# Side-chain replacements in a nanobody against a BolA family regulator

The nanobody covers a largely helical surface on a BolA family transcriptional regulator from Betaproteobacteria. Alanines and leucines give this patch a nonpolar character, with a tyrosine, arginines and aspartates around them. All structures and outcomes here are computed, and none has been checked by experiment.

Target sequence: MEIEVILRQRLVDCLNPTELSIVNESHLHAGHVGAAGGAQHFAIRIVSPQFAGIKRMAQHRLVYAAVADLIPHPIHALRIDAKTP

Starting nanobody: QVQLQESGGGLVQAGGSLRLSCVASGRIDDDTIMVWFRQAPGKERKFVAAIFGDVFNYAESVKGRFTISRDNAKNTVHLQMNSLKPEDTAVYYCHSLSMDEGWNYWGKGTQVTVSS

Numbering is sequential along each chain and follows no antibody scheme. Residues belong to the nanobody unless marked as the target's.

## Ile33 to Val, Ala50 to Val, Asn57 to Gly

The variant with two valines and a glycine ranks lower than the starting design. In CDR1, Val33 keeps isoleucine's contacts with target Arg61 and Ala65, while Val50 in CDR2 leans more firmly on that alanine. Gly57 gives up a hydrogen bond to the target's Cys14 backbone and contact with its Leu62. Framework Phe47 also loses target Ala65 and Ala66, so the cost may be shared.

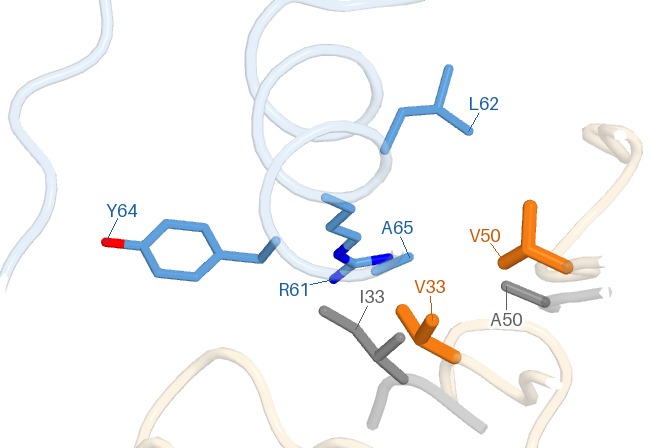
Ile33 to Val and Ala50 to Val near target Arg61 and Ala65, with old side chains gray, new ones orange and target residues blue. Dashes in these pictures mark polar contacts in a single prediction; only those that persist from model to model count as bonds in the text.

## Asp31 to Leu, Val55 to Leu

With leucine at both positions, predicted affinity is far lower. Asp31 in CDR1 normally forms a salt bridge with target Arg61, and Val55 in CDR2 rests against target Leu62. The variant cannot be placed reliably, so its contacts offer no explanation.

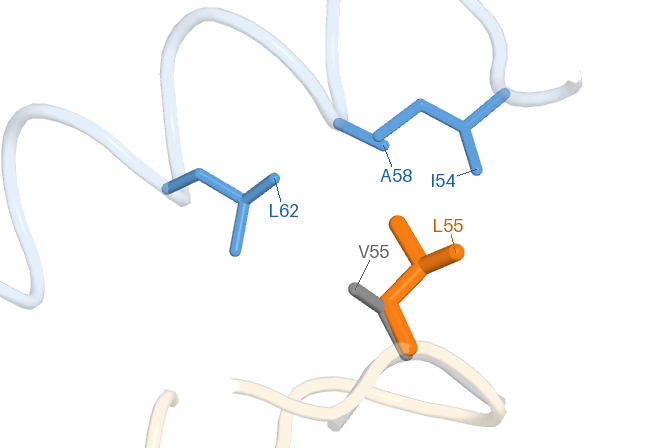
Val55 to Leu, overlaid on the earlier pose, near target Ile54, Ala58 and Leu62.

## Asp31 to Glu

Glutamate at 31 leaves the ranking essentially unchanged. The longer acid keeps the salt bridge to target Arg61 without lying against it, which suggests that this packing matters little.

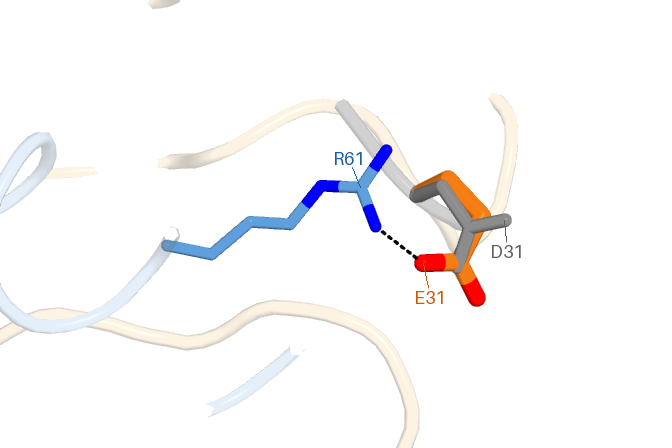
Asp31 to Glu beside target Arg61.

## Met99 to Ser, Asp100 to Trp

The calculation disfavors this CDR3 pair. Serine loses methionine's contact with target Tyr64, and tryptophan finds no lasting partner where aspartate grazed target Arg61. Uncovering the tyrosine ring is a plausible cause, though neither replacement is tested alone.

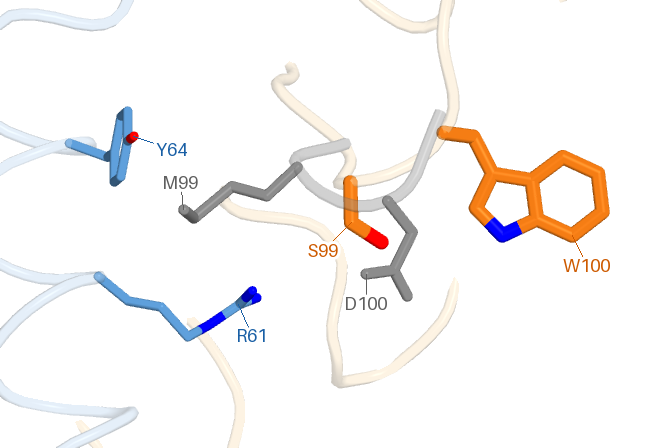
Met99 to Ser and Asp100 to Trp with target Arg61 and Tyr64.

## Asn57 to Leu

Leucine at 57 gives higher predicted affinity, and this variant becomes the running best. Asparagine touched target Leu62 and hydrogen-bonded to the target's Cys14 backbone; leucine nestles among target Cys14, Leu15, Leu62 and Ala66. Filling this nonpolar hollow apparently outweighs losing both the hydrogen bond and the Asp31 salt bridge.

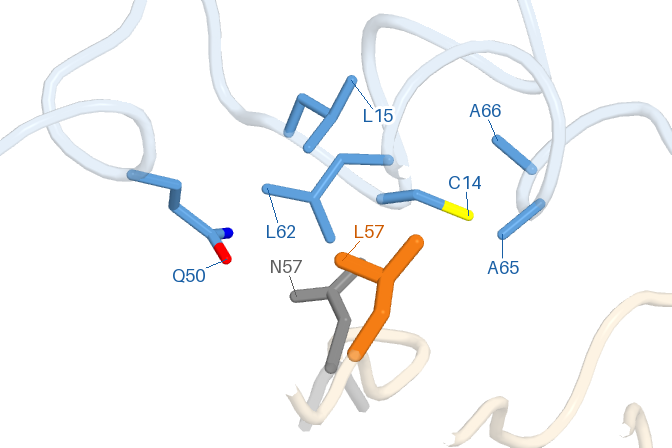
Asn57 to Leu among target Cys14, Leu15, Leu62 and Ala66.

## Phe52 to Arg, Leu57 to Asn, Asn104 to His

These three replacements rank far lower and yield no dependable pose. The variant undoes the leucine gain and puts a positive charge where Phe52, in CDR2, lay against target Ala58, Arg61 and Leu62, so repulsion is possible. The role of histidine, where Asn104 in CDR3 skimmed target Ile71 and Pro72, is unknown.

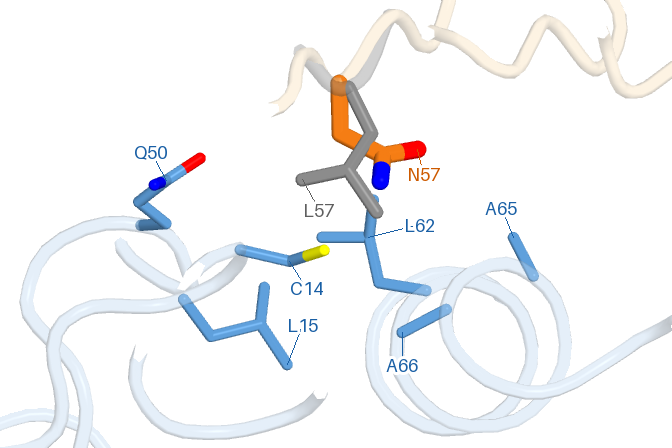
Leu57 to Asn, overlaid on the earlier pose, near target Cys14, Leu15 and Leu62.

## Asp31 to Glu, Thr32 to Ala, Phe52 to Tyr

The predicted effect of this combination is neutral, and it is not kept. Glu31 loses hold of target Arg61, while position 32 makes no stable contact before or after. Tyr52 retains target Ala58 and Arg61 but leaves target Leu62, so keeping a ring there may be enough.

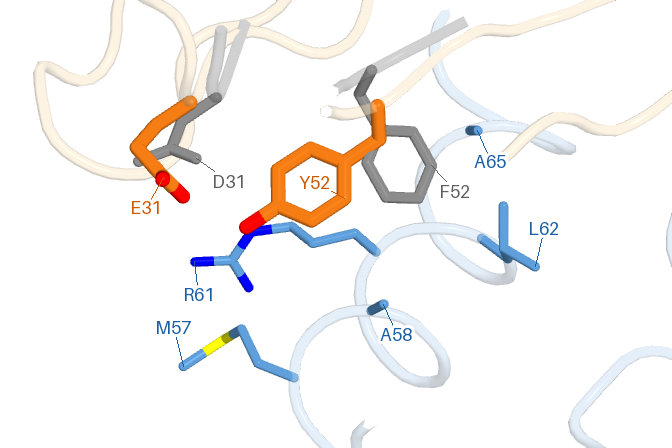
Phe52 to Tyr and Asp31 to Glu near target Ala58, Arg61 and Leu62.

## Asp54 to Glu

Glutamate at 54 ranks level with the running best. Neither acid at this CDR2 position engages the target consistently, which probably explains why the extra length makes no difference.

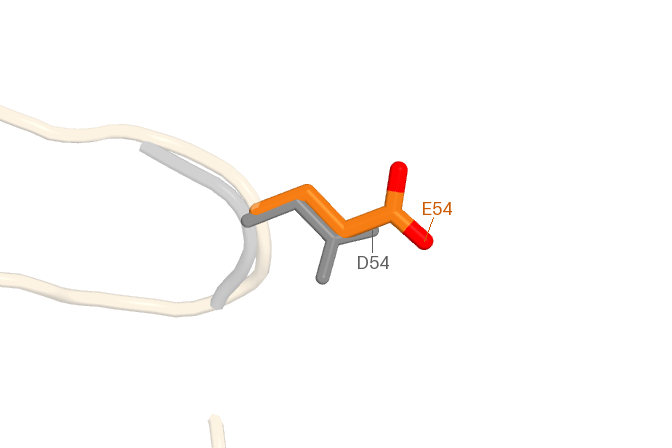
Asp54 to Glu, with no target residue near enough to draw.

## Met99 to Leu, Asn104 to Tyr

The calculation favors leucine and tyrosine here, and both enter the running best. Leu99 stays on target Tyr64 but drops the contact with target Arg61 that methionine has in the preceding best design. Tyr104 settles against target Pro72, which asparagine only brushed. A less flexible aliphatic side chain or a ring against proline could each help, and this variant does not separate them.

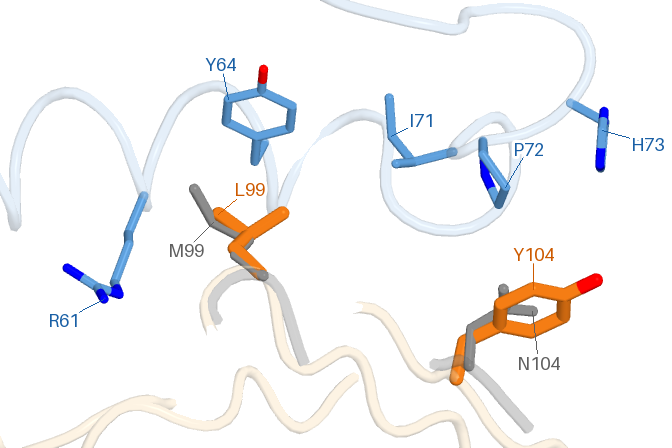
Met99 to Leu and Asn104 to Tyr with target Arg61, Tyr64, Ile71 and Pro72.

## Phe52 to Tyr

On its own, tyrosine at 52 leaves predicted affinity about the same, so phenylalanine stays. The ring again keeps target Ala58 and Arg61 and releases target Leu62, while Leu99 gains contact with that arginine. The hydroxyl seems tolerated without offering an advantage.

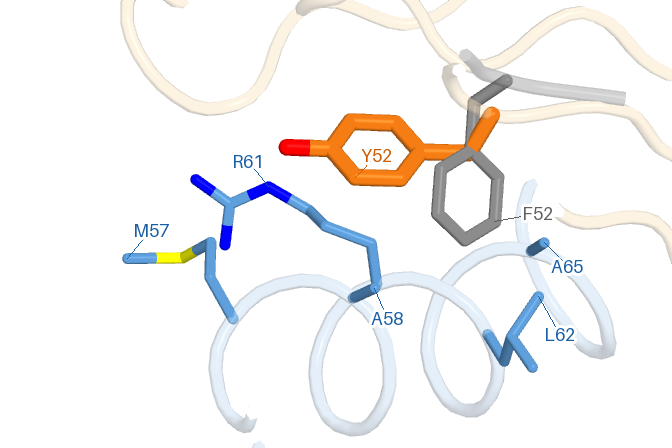
Phe52 to Tyr beside target Met57, Ala58, Arg61 and Leu62.

## His95 to Met

Methionine at 95, at the base of CDR3, has a negative predicted effect. It keeps histidine's contact with target Ala68 and adds target Asp69, so the contacts do not explain the drop. In several related designs histidine hydrogen-bonds to the target's Ala68 backbone, and methionine's inability to donate that bond may matter.

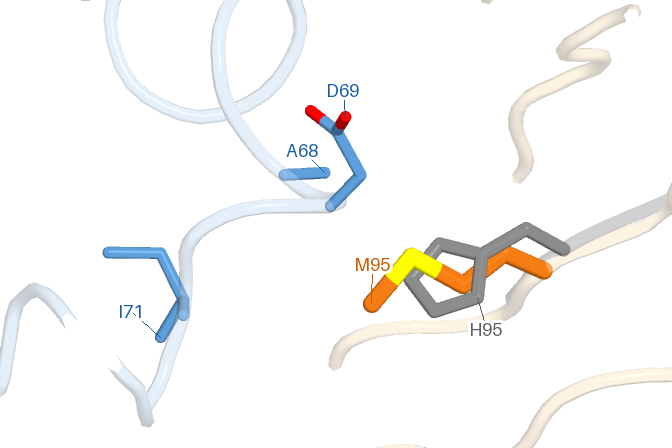
His95 to Met near target Ala68, Asp69 and Ile71.

## Phe52 to Tyr, Phe56 to Pro, Tyr104 to Asn

Together these replacements rank higher and form the new running best. Tyr52 exchanges target Leu62 for target Met57, and Asn104 trades contact with target Pro72 for a hydrogen bond to the target's Ile71 backbone. Pro56, like phenylalanine, hardly reaches the target, but it may restrain CDR2. Since Tyr52 alone is neutral, the gain probably requires one or both of the other replacements.

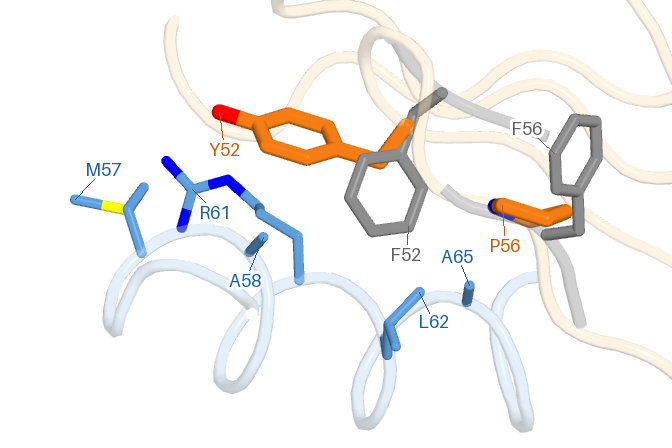
Phe52 to Tyr and Phe56 to Pro with target Met57, Ala58, Arg61 and Leu62.

## Asp100 to Gln

Glutamine at 100 makes no appreciable difference to the ranking and is not adopted. The salt bridge that Asp100 now forms with target Arg61 disappears, but Asp31 forms one instead. The two acids appear able to substitute for each other.

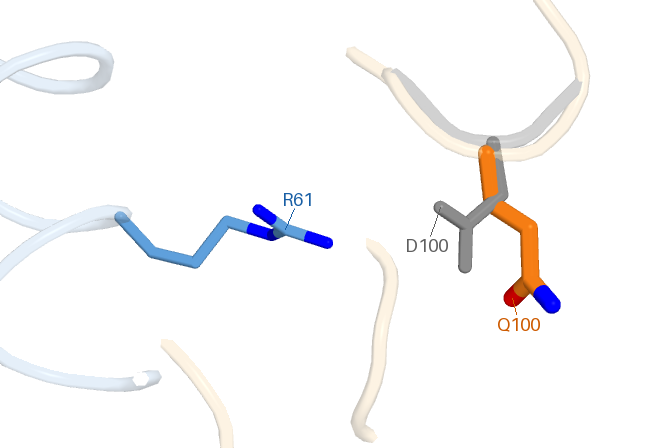
Asp100 to Gln beside target Arg61.

## Ile33 to Trp, Tyr58 to Trp, Ala59 to Asn

This variant with two tryptophans and an asparagine is strongly disfavored by the calculation. Trp33 leaves target Ala65 and reaches target Ile54, Ala58 and Leu62, while positions 58 and 59 in CDR2 remain peripheral. The nanobody shifts, separating Tyr52 from target Arg61 and framework Phe37 from target Asp69. Bulk at 33 may displace the interface even as it adds contacts.

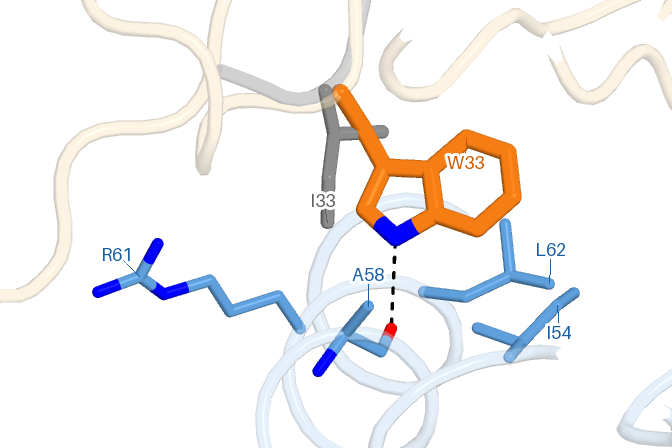
Ile33 to Trp near target Ile54, Ala58, Arg61 and Leu62, with the old binder overlaid on the new pose.

## Tyr52 to Asp, Leu97 to Ile, Leu99 to Phe

Predicted affinity falls sharply with these three replacements. Asp52 gains a salt bridge to target Arg61 but abandons the ring's contacts with target Met57 and Ala58, and Val55 and Leu57 also lose contacts. In CDR3, Ile97 moves from target Ile71 toward target Tyr64 and Ala65, while Phe99 keeps leucine's partners. The charge pair seems a poor exchange for nonpolar packing, although CDR3 may contribute.

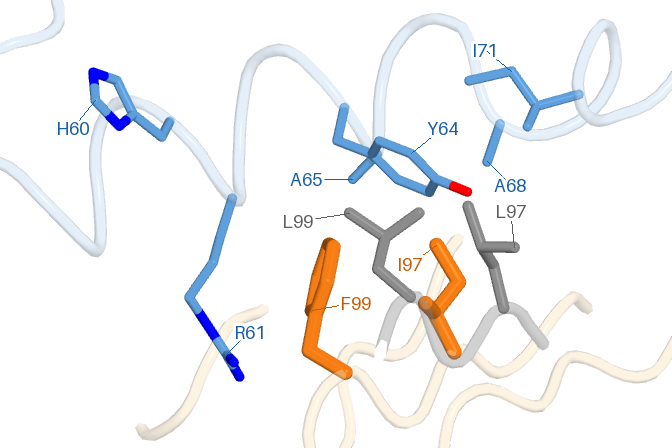
Leu99 to Phe and Leu97 to Ile near target Arg61, Tyr64, Ala68 and Ile71.

## Pro56 to Gly, Leu57 to Phe, Leu97 to Tyr

A glycine and two aromatic rings rank far below the running best. Gly56 is clear of the target, Phe57 swaps target Cys14 and Ala66 for target Gln50 and Ile54, and Tyr97 swaps target Ile71 for target Tyr64. The binder moves, suggesting that the rings fit the leucine sites poorly, though glycine may also loosen CDR2.

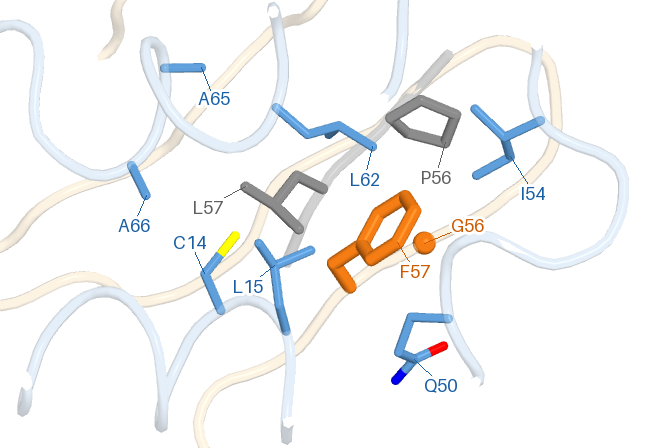
Leu57 to Phe and Pro56 to Gly among target Cys14, Leu15, Gln50, Ile54 and Leu62.

## Leu99 to Gly

Glycine at 99 alone has a large negative predicted effect. A backbone hydrogen bond to target Arg61 replaces leucine's packing against target Arg61 and Tyr64. Leu97 also loses target Ala68 and Ile71, and His95 loses its hydrogen bond, so Leu99 probably helps seat this stretch of CDR3.

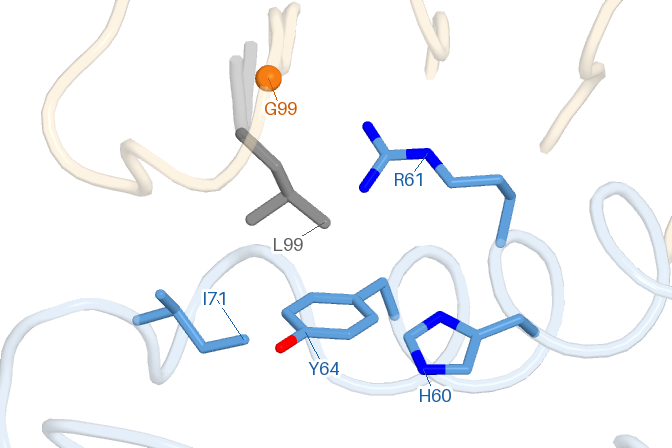
Leu99 to Gly with target His60, Arg61, Tyr64 and Ile71.

## Tyr52 to Val, Tyr58 to Lys, Leu99 to Asp

The calculation heavily disfavors this set. Val52 touches target Arg61 and Leu62 but misses target Met57 and Ala58, and Lys58 remains at the margin. Asp99 takes over the salt bridge to target Arg61 from Asp100 while leaving target Tyr64. Lost nonpolar coverage at 52 and 99 is the likely cost.

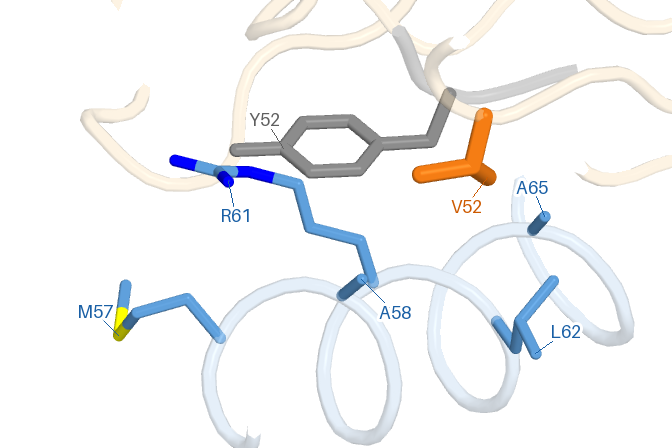
Tyr52 to Val beside target Met57, Ala58, Arg61 and Leu62.

## Ile33 to Val, Val35 to Ile

Exchanging these two CDR1 side chains lowers predicted affinity. Val33 keeps the same partners, and Ile35 presses on target Ala65, which valine only grazed. However, Leu57 loses target Ala66, Leu97 loses target Ala68, and His95 loses its hydrogen bond. Added bulk at 35 may hold these residues off the helix, or the shorter Val33 may fit less well.

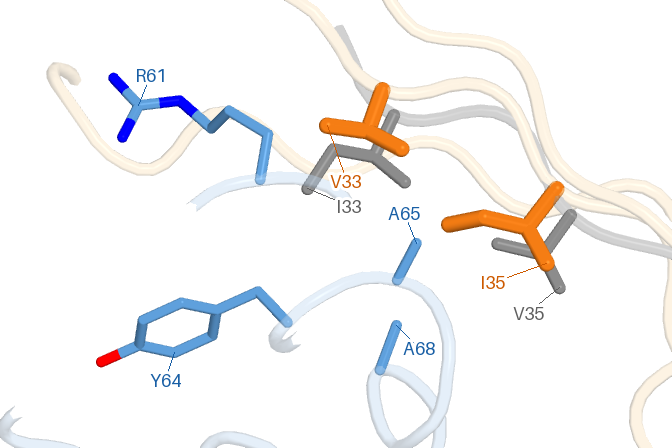
Ile33 to Val and Val35 to Ile near target Arg61, Ala65 and Ala68.

## Final design: Phe52 to Tyr, Phe56 to Pro, Asn57 to Leu, Met99 to Leu

The best design overall carries these four replacements. It ranks far above the start, and its interface is predicted with confidence.

Final sequence: QVQLQESGGGLVQAGGSLRLSCVASGRIDDDTIMVWFRQAPGKERKFVAAIYGDVPLYAESVKGRFTISRDNAKNTVHLQMNSLKPEDTAVYYCHSLSLDEGWNYWGKGTQVTVSS

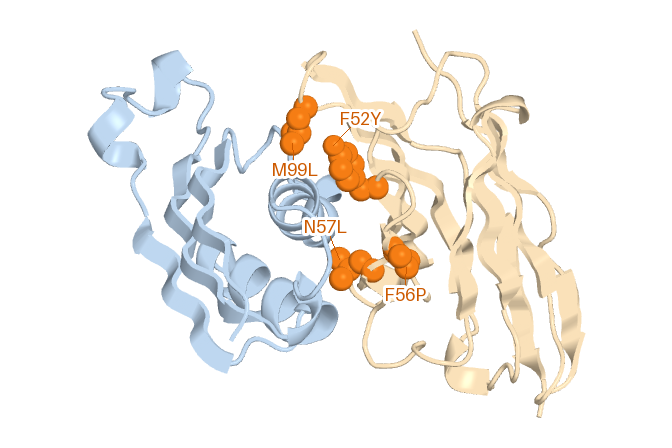
The final complex, with the target pale blue, the binder pale orange and side chains that differ from the start as orange spheres.

## What the predictions favor on this target

The predictions favor medium-sized nonpolar side chains against the helices. The clearest cases are Leu57, among target Cys14, Leu15, Leu62 and Ala66, and Leu99, against target Arg61 and Tyr64. Position 52 accepts phenylalanine or tyrosine over target Ala58 and Arg61, and histidine is preferred to methionine at 95.

Ile33, Val55, Leu97 and framework Phe37, Phe47 and Trp106 extend the modelled packing, while Arg45 pairs with target Asp69 and Asn104 bonds to the target backbone. None of these is varied alone. Target Arg61 can take an acidic partner from either 31 or 100.

The calculations argue against removing the side chain at 99. On the weaker evidence of combined replacements, they also disfavor polar residues at 99, charged or small residues at 52, and large rings at 33, 57 or 97. Variants that gain a salt bridge to target Arg61 at the expense of nonpolar packing at 52 or 99 rank far lower, so the predictions favor preserving that packing first.